# Shaping a minibinder against a bacterial SH3 domain

An isoleucine on one strand of the target, an SH3 domain-containing protein from Paracoccus tegillarcae, lay where both a strand and a helix of a 66-residue minibinder reached it.

Target sequence: MRRAHVSALLALTIATGCAAGSGAVVKGAGSDDLLKLRGGPGLDQEIIIGLPDGARLTRQNCVTNNGKVWCWVFLTEKPSVSGYVSADYLAHR

Starting binder: MIKMFLAKHKKYDYYLVHDPESKKLSFEVYENDKFVDIIEMDYKTDKLSSESILEAIDYFLKEINL

Predicted complex (target, then binder):
Amino acid sequence: MRRAHVSALLALTIATGCAAGSGAVVKGAGSDDLLKLRGGPGLDQEIIIGLPDGARLTRQNCVTNNGKVWCWVFLTEKPSVSGYVSADYLAHR
Amino acid sequence: MIKMFLAKHKKYDYYLVHDPESKKLSFEVYENDKFVDIIEMDYKTDKLSSESILEAIDYFLKEINL
């Protein structure tokens, strides 16, 4: 609401403010597994939904945590479904 | 019969279930590890493939109004 709140939010949103969505598709999760969409960047973060190979995503900003890259994504056809996934399973579409 | 965790929404856990005999997909719904409901999908497939899972996800999202 005030300038002080904007300054704090801008510091947190620098990564999101630099975001340019790119088309991605889930690849390499395997036939018996799902790429986990999570609430945060890490294997210890709560799973929201599982995504199979071929799911179409829009990728935004990524962060590195303990040597692993995690990207904020959303389902291209349903953007309200969003979260972090391991970048190891993202391919360009 | 294959059963895999699919999603968590509000207080419910949802599992995608494929019955190879009937070839049907369904969603088992749990609250605090207790079965509370099942949602059947009008979709048949010989196996639980990426294509069938994507169909199930689309159906699931429509059912819970996401």

That residue was target I49. The binder's first strand paired with the target backbone on either side of it, while the helix extended from target L34 and P52 toward target K78 and V81. Below, target residues are always labelled as such, and all others belong to the binder.

Every structure and binding verdict here came from computation, not experiment. Each design applied one or two swaps to the incumbent, the best binder up to that point.

## The paired strand and the helix face

The first design carried L6Q+L54K. Strand residue L6 had formed a backbone hydrogen bond with target G50, and helix residue L54 had rested against target P52 and A55. Against the target, this form was predicted to perform far worse than the incumbent. No reliable bound structure emerged. A charge beside nonpolar residues may have been costly, though either swap could have been responsible.

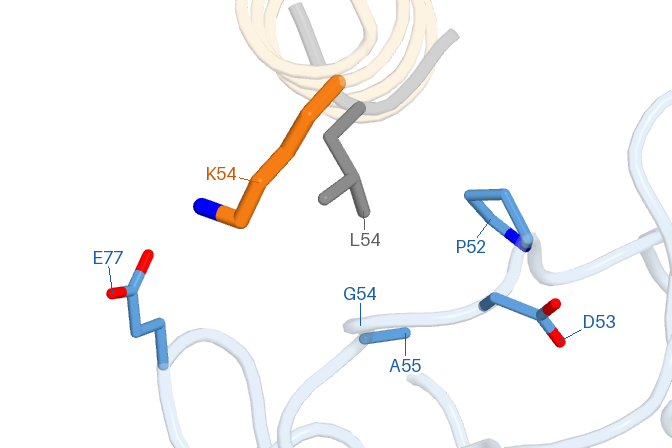
L54K overlaid on the earlier pose near target P52 and A55, with the old side chain gray, the new one orange and target residues blue. The close-ups each come from a single predicted structure, whose polar contacts are dashed; only those that persist from model to model count as bonds in the text.

In A7L+L61D, the strand alanine had touched target I49, and the helix leucine had met target K78 and V81. The pair made for a far worse predicted binder, with no dependable placement. Leucine may have crowded the paired strands, or aspartate may have removed nonpolar contact that a nearby lysine could not make up for.

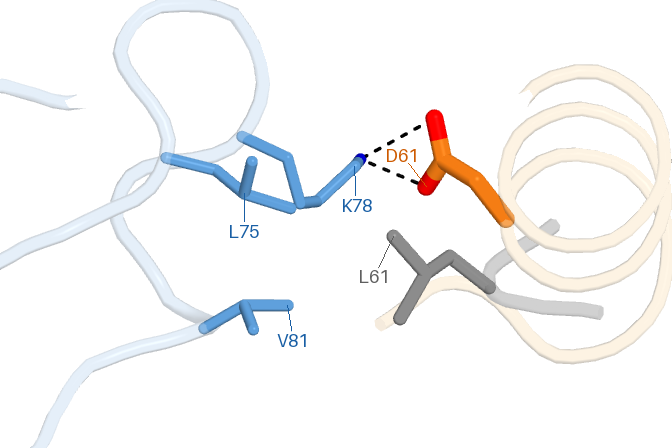
L61D beside target L75, K78 and V81.

F5K+A7N altered strand residues that had lain against target I47 and I49, respectively. According to the prediction, this variant bound far worse than the incumbent. Its position was uncertain, plausibly because polar side chains made poor partners for isoleucines.

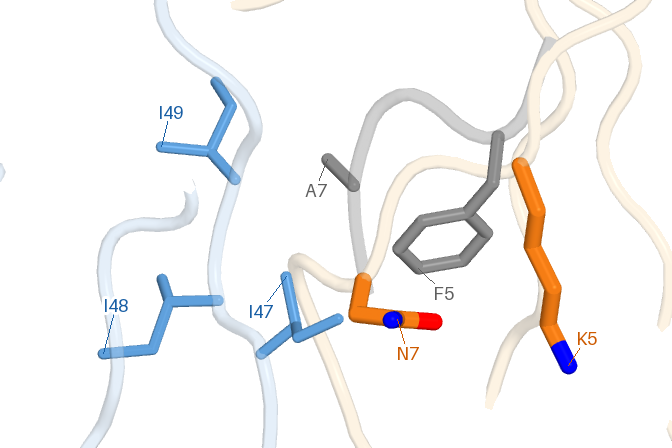
F5K+A7N superimposed on the earlier pose, with target I47, I48 and I49.

L54S changed only the helix leucine that had covered target P52 and A55. The serine form was computed to perform far worse than the incumbent, and it could not be placed reliably. This single swap suggested that position 54 needed a sizeable nonpolar side chain.

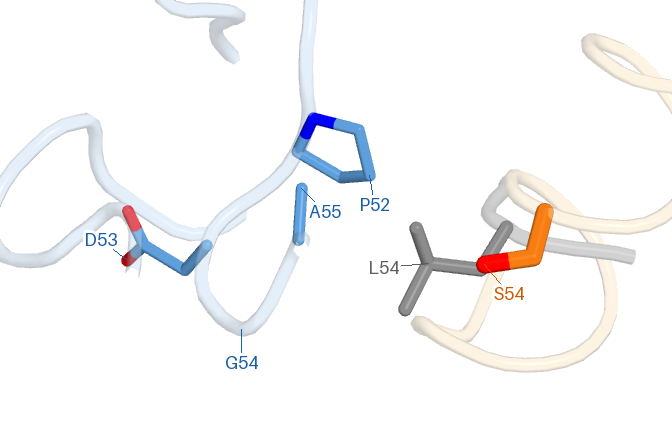
L54S with target P52, D53, G54 and A55.

S50K+F60H replaced helix residues S50, which had grazed target P52 and D53, and F60, which had leaned on target I49. Against the target, the swaps made for a far worse binder in the model. No trustworthy complex resulted. The more polar histidine may have covered the isoleucine poorly, but its effect was not isolated.

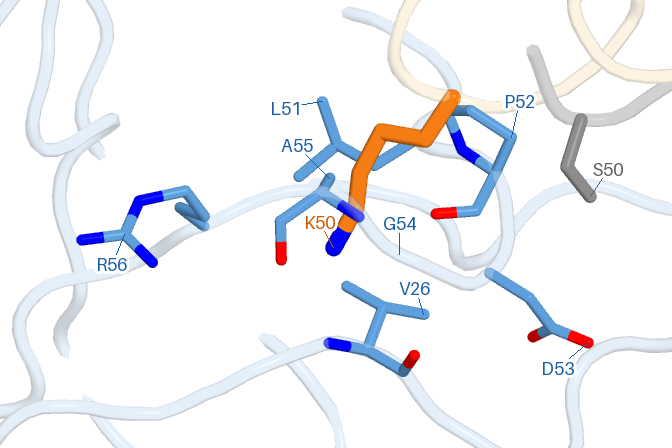
S50K laid over the earlier pose near target P52, D53 and R56.

L6T+A7M returned to the strand, where L6 had bonded to the backbone of target G50 and A7 had touched target I49. By the prediction, the variant bound far worse than the incumbent, and its docking was unresolved. Every larger replacement for A7 had fared badly, hinting at limited room, although each came with a second swap.

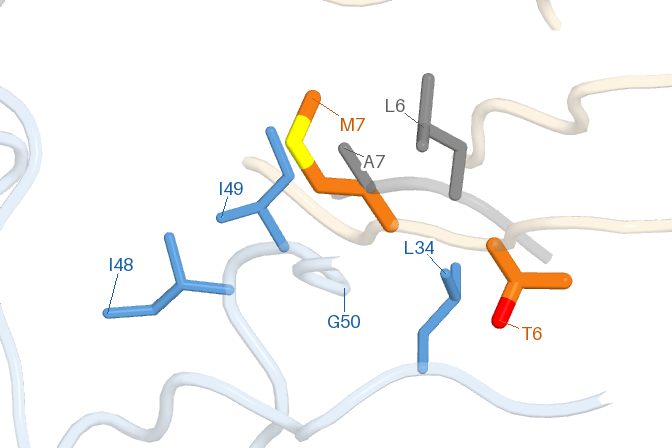
L6T+A7M on the earlier pose, beside target L34, I49 and G50.

I57Y+L61W put aromatic rings on the helix, where I57 had contacted target P52 and L61 had contacted target K78 and V81. This form was expected to perform far worse than the incumbent. The model offered no convincing arrangement. Tryptophan's bulk or burial of the tyrosine hydroxyl might have been the obstacle.

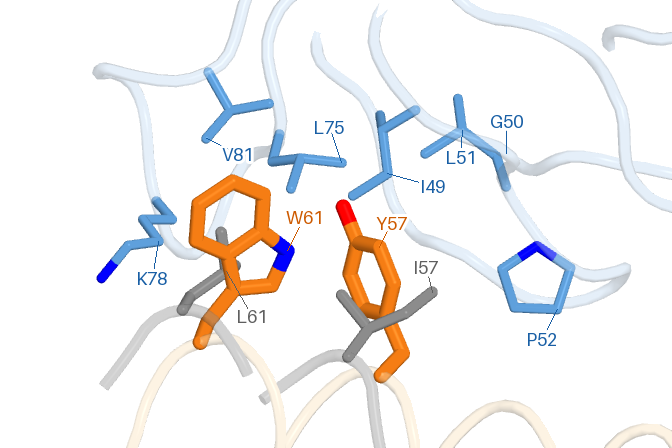
I57Y+L61W among target I49, P52, L75, K78 and V81.

K10D+I57F combined a loop position lacking any steady target contact with the helix isoleucine next to target P52. The swaps made for a better predicted binder, which became the incumbent. F57 reached target I49, L51, P52 and L75, while D10 still had no lasting partner. Elsewhere, L54 gained contact with target G54, L61 with target L75, and L66 with target V81. The phenyl ring probably filled a nonpolar patch more completely, though a contribution from D10 could not be excluded.

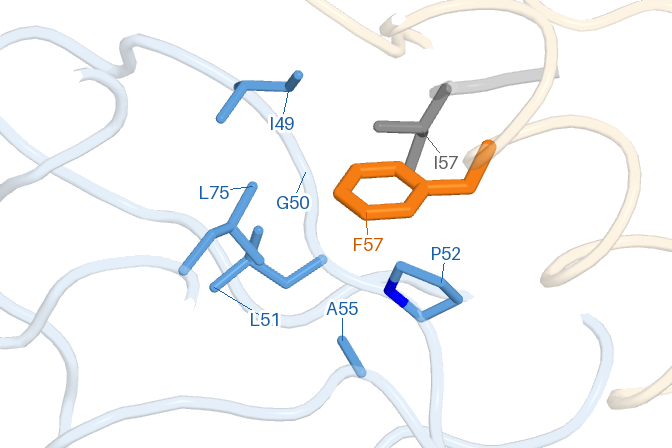
I57F with target I49, L51, P52 and L75.

## The strand's flanks and the start of the helix

L6Y changed the strand residue whose backbone had paired with target G50. According to the prediction, the variant bound far worse than the incumbent. Y6 kept that bond and added contacts with target L34 and I49, while L54 lost target G54. The ring may have nudged the helix out of its preferred fit, so added contacts alone were no sign of improvement.

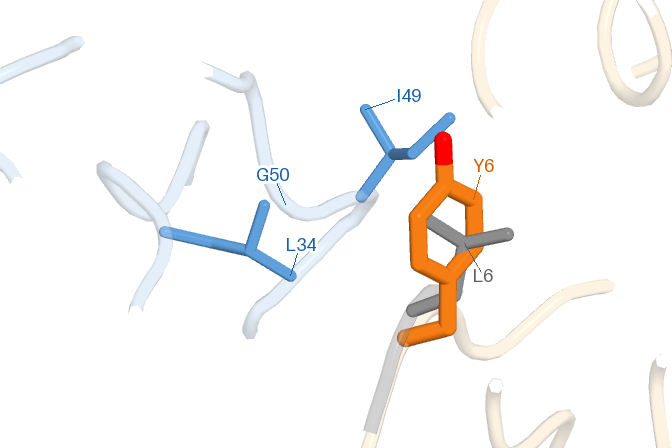
L6Y beside target L34, I49 and G50.

In S50H+L66V, the helix serine had only brushed target G30, S31 and D53, and the terminal leucine had rested on target V81. Against the target, this form was predicted to perform on a par with the incumbent, which stayed. H50 lay against target S31 and D53 and hydrogen-bonded to their backbones, but V66 merely skimmed target K78. L54 also traded target G54 for target P52. Gains at one end of the helix may have offset losses at the other.

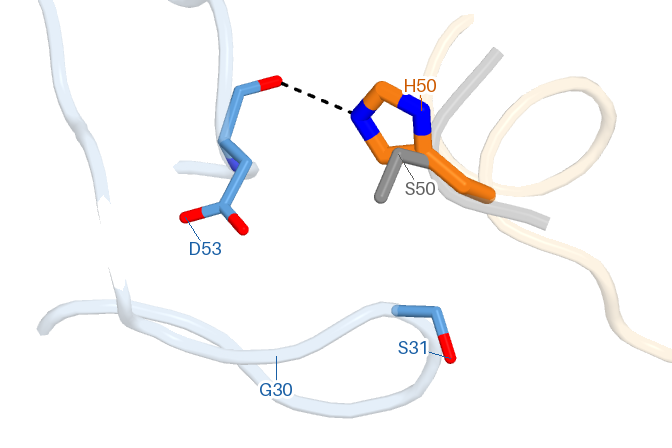
S50H near target G30, S31 and D53.

S50D alone replaced the same serine, with its faint contacts to target G30, S31 and D53. It made for a worse binder in the computation. D50 sat close to target D53, and L61 lost contact with target K78. Repulsion between the aspartates was the likely cause.

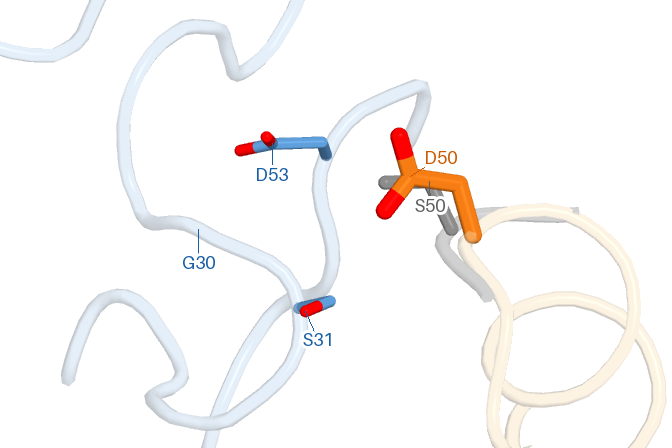
S50D with target G30, S31 and D53.

K8Y+F60V altered strand residue K8, whose backbone had bonded to target I48, and the helix ring that had covered target I49. The prediction had this variant binding far worse than the incumbent, without a credible bound structure. Valine may have been too short to reach the isoleucine, although the tyrosine could also have interfered.

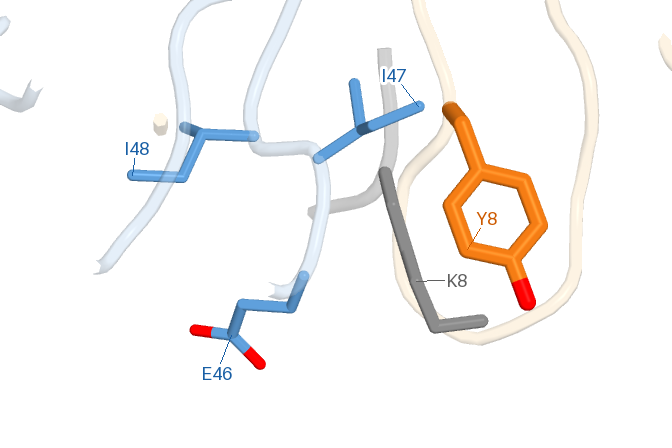
K8Y alongside target E46, I47 and I48.

## The helix and its adjoining loops

L48P+I53M changed a loop leucine that had grazed target S31 and a helix isoleucine that had met target S31 and P52. This form was modelled as performing better than the incumbent and replaced it. P48 remained marginal to target S31, M53 settled against target L34, and L61 lost its packing with target K78. Flexible methionine may have suited the target leucine, or proline may have stiffened the loop.

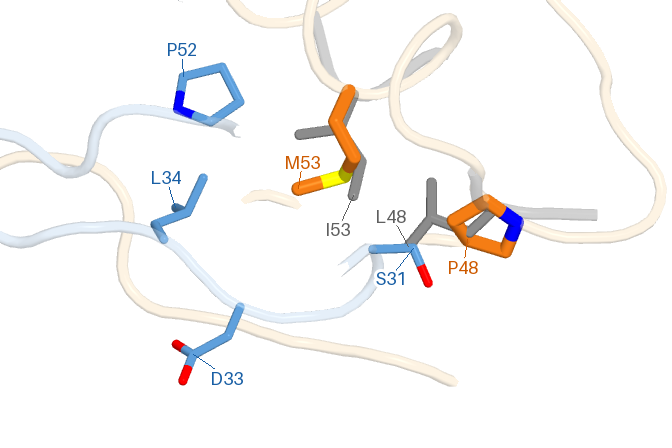
L48P+I53M with target S31, D33, L34 and P52.

In L54M+N65Y, the helix leucine had touched target P52 and G54, while the asparagine in the terminal loop had scarcely reached target K78. Against the target, the pair made for a better predicted binder and was carried forward. M54 kept the leucine's partners and added target A55, and Y65 lay against target I49 and V81. Both plausibly enlarged the buried nonpolar surface.

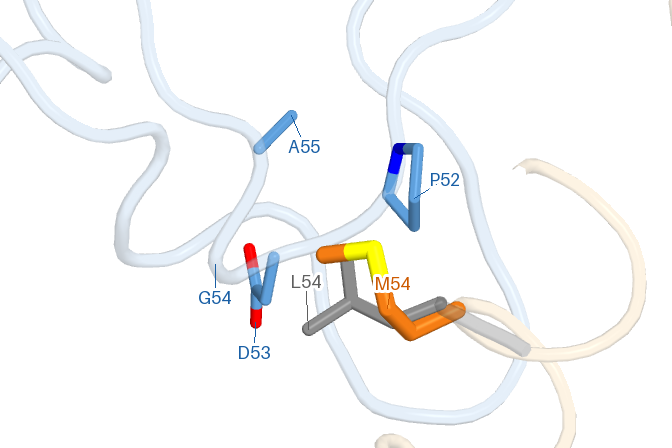
L54M next to target P52, G54 and A55.

## The binder's sheet and the rim of the site

M4F+S49P replaced a strand methionine that had contacted target D32 and L34, and a loop serine at the fringe of target S31. According to the prediction, the variant bound far worse than the incumbent. F4 retained target D32 but lost target L34, P49 stayed peripheral, and L61 regained target K78. A rigid ring may have fitted less well than methionine, or proline may have strained the turn into the helix.

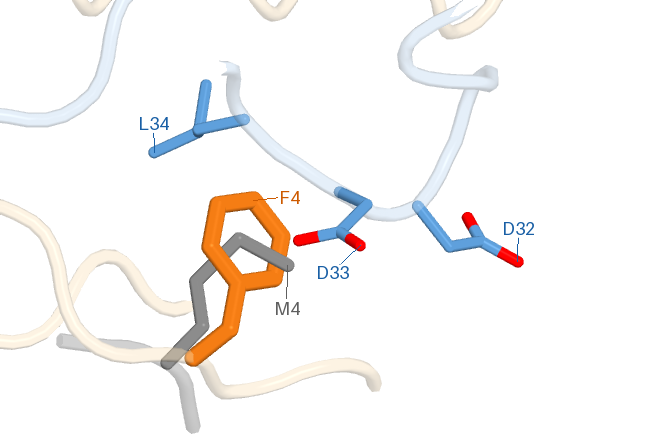
M4F beside target D32, D33 and L34.

S26Y changed a residue on the third strand that had made no consistent target contact. The tyrosine form was predicted to perform better than the incumbent and took its place. Y26 had no steady target partner either, so the contacts did not explain the gain.

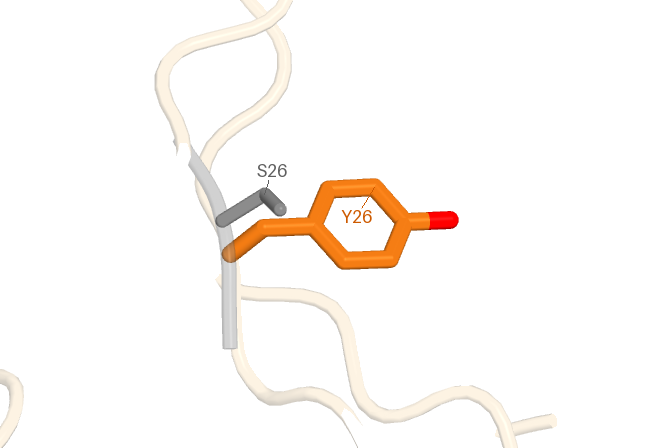
S26Y, with no target residue near enough to be drawn.

F5Y+L6A altered the strand where F5 had rested on target I47 and L6 had paired with target G50. The swaps made for a worse predicted binder. Both interactions survived, but M54 lost target A55, L61 lost a backbone hydrogen bond to target K78, and Y65 shifted from target I49 to target K78. Changes on the strand had apparently reseated the helix and terminal loop.

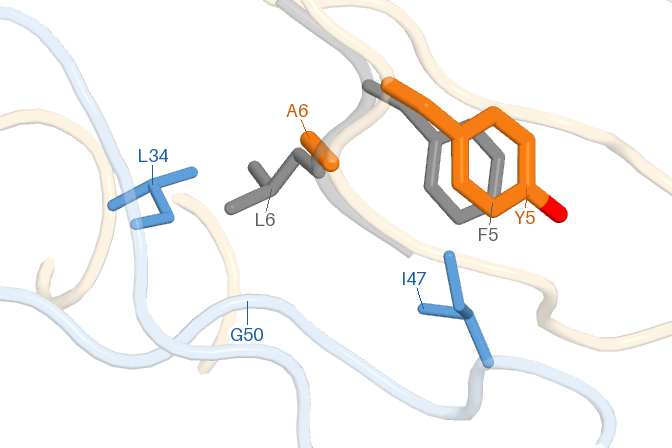
F5Y+L6A with target L34, I47 and G50.

## The assembled interface

The best design overall carried K10D+S26Y+L48P+I53M+L54M+I57F+N65Y. It was predicted to bind far better than the starting binder, and its interface was modelled with confidence.

Final binder: MIKMFLAKHDKYDYYLVHDPESKKLYFEVYENDKFVDIIEMDYKTDKPSSESMMEAFDYFLKEIYL

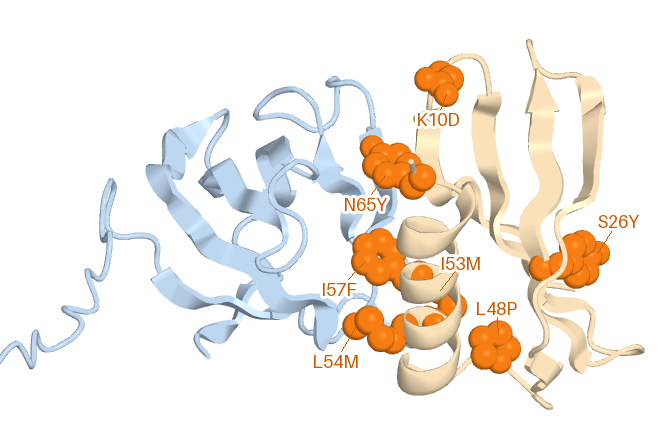
The final complex, with the target pale blue, the binder pale orange and side chains that differ from the start as orange spheres.

The predictions favored a strand paired through the backbones of L6 and K8 with target G50 and I48. Its side chains were nonpolar: flexible M4 at target L34, aromatic F5 at target I47 and small A7 at target I49. Along the helix, they favored M53 against target L34, M54 over target P52 and A55, and F57 spanning target I49, L51, P52 and L75. F60 and Y65 completed the cover around target I49, while L61 and Y65 made backbone hydrogen bonds to target K78. Most of these preferences rested on paired swaps.

The clearest things to avoid, each shown by a single swap, were a small polar serine at 54, a bulky tyrosine at 6 and a negative charge at 50 beside target D53. Less directly, the predictions also disfavored enlarging A7, shrinking F60 and placing charged side chains on the target's nonpolar face.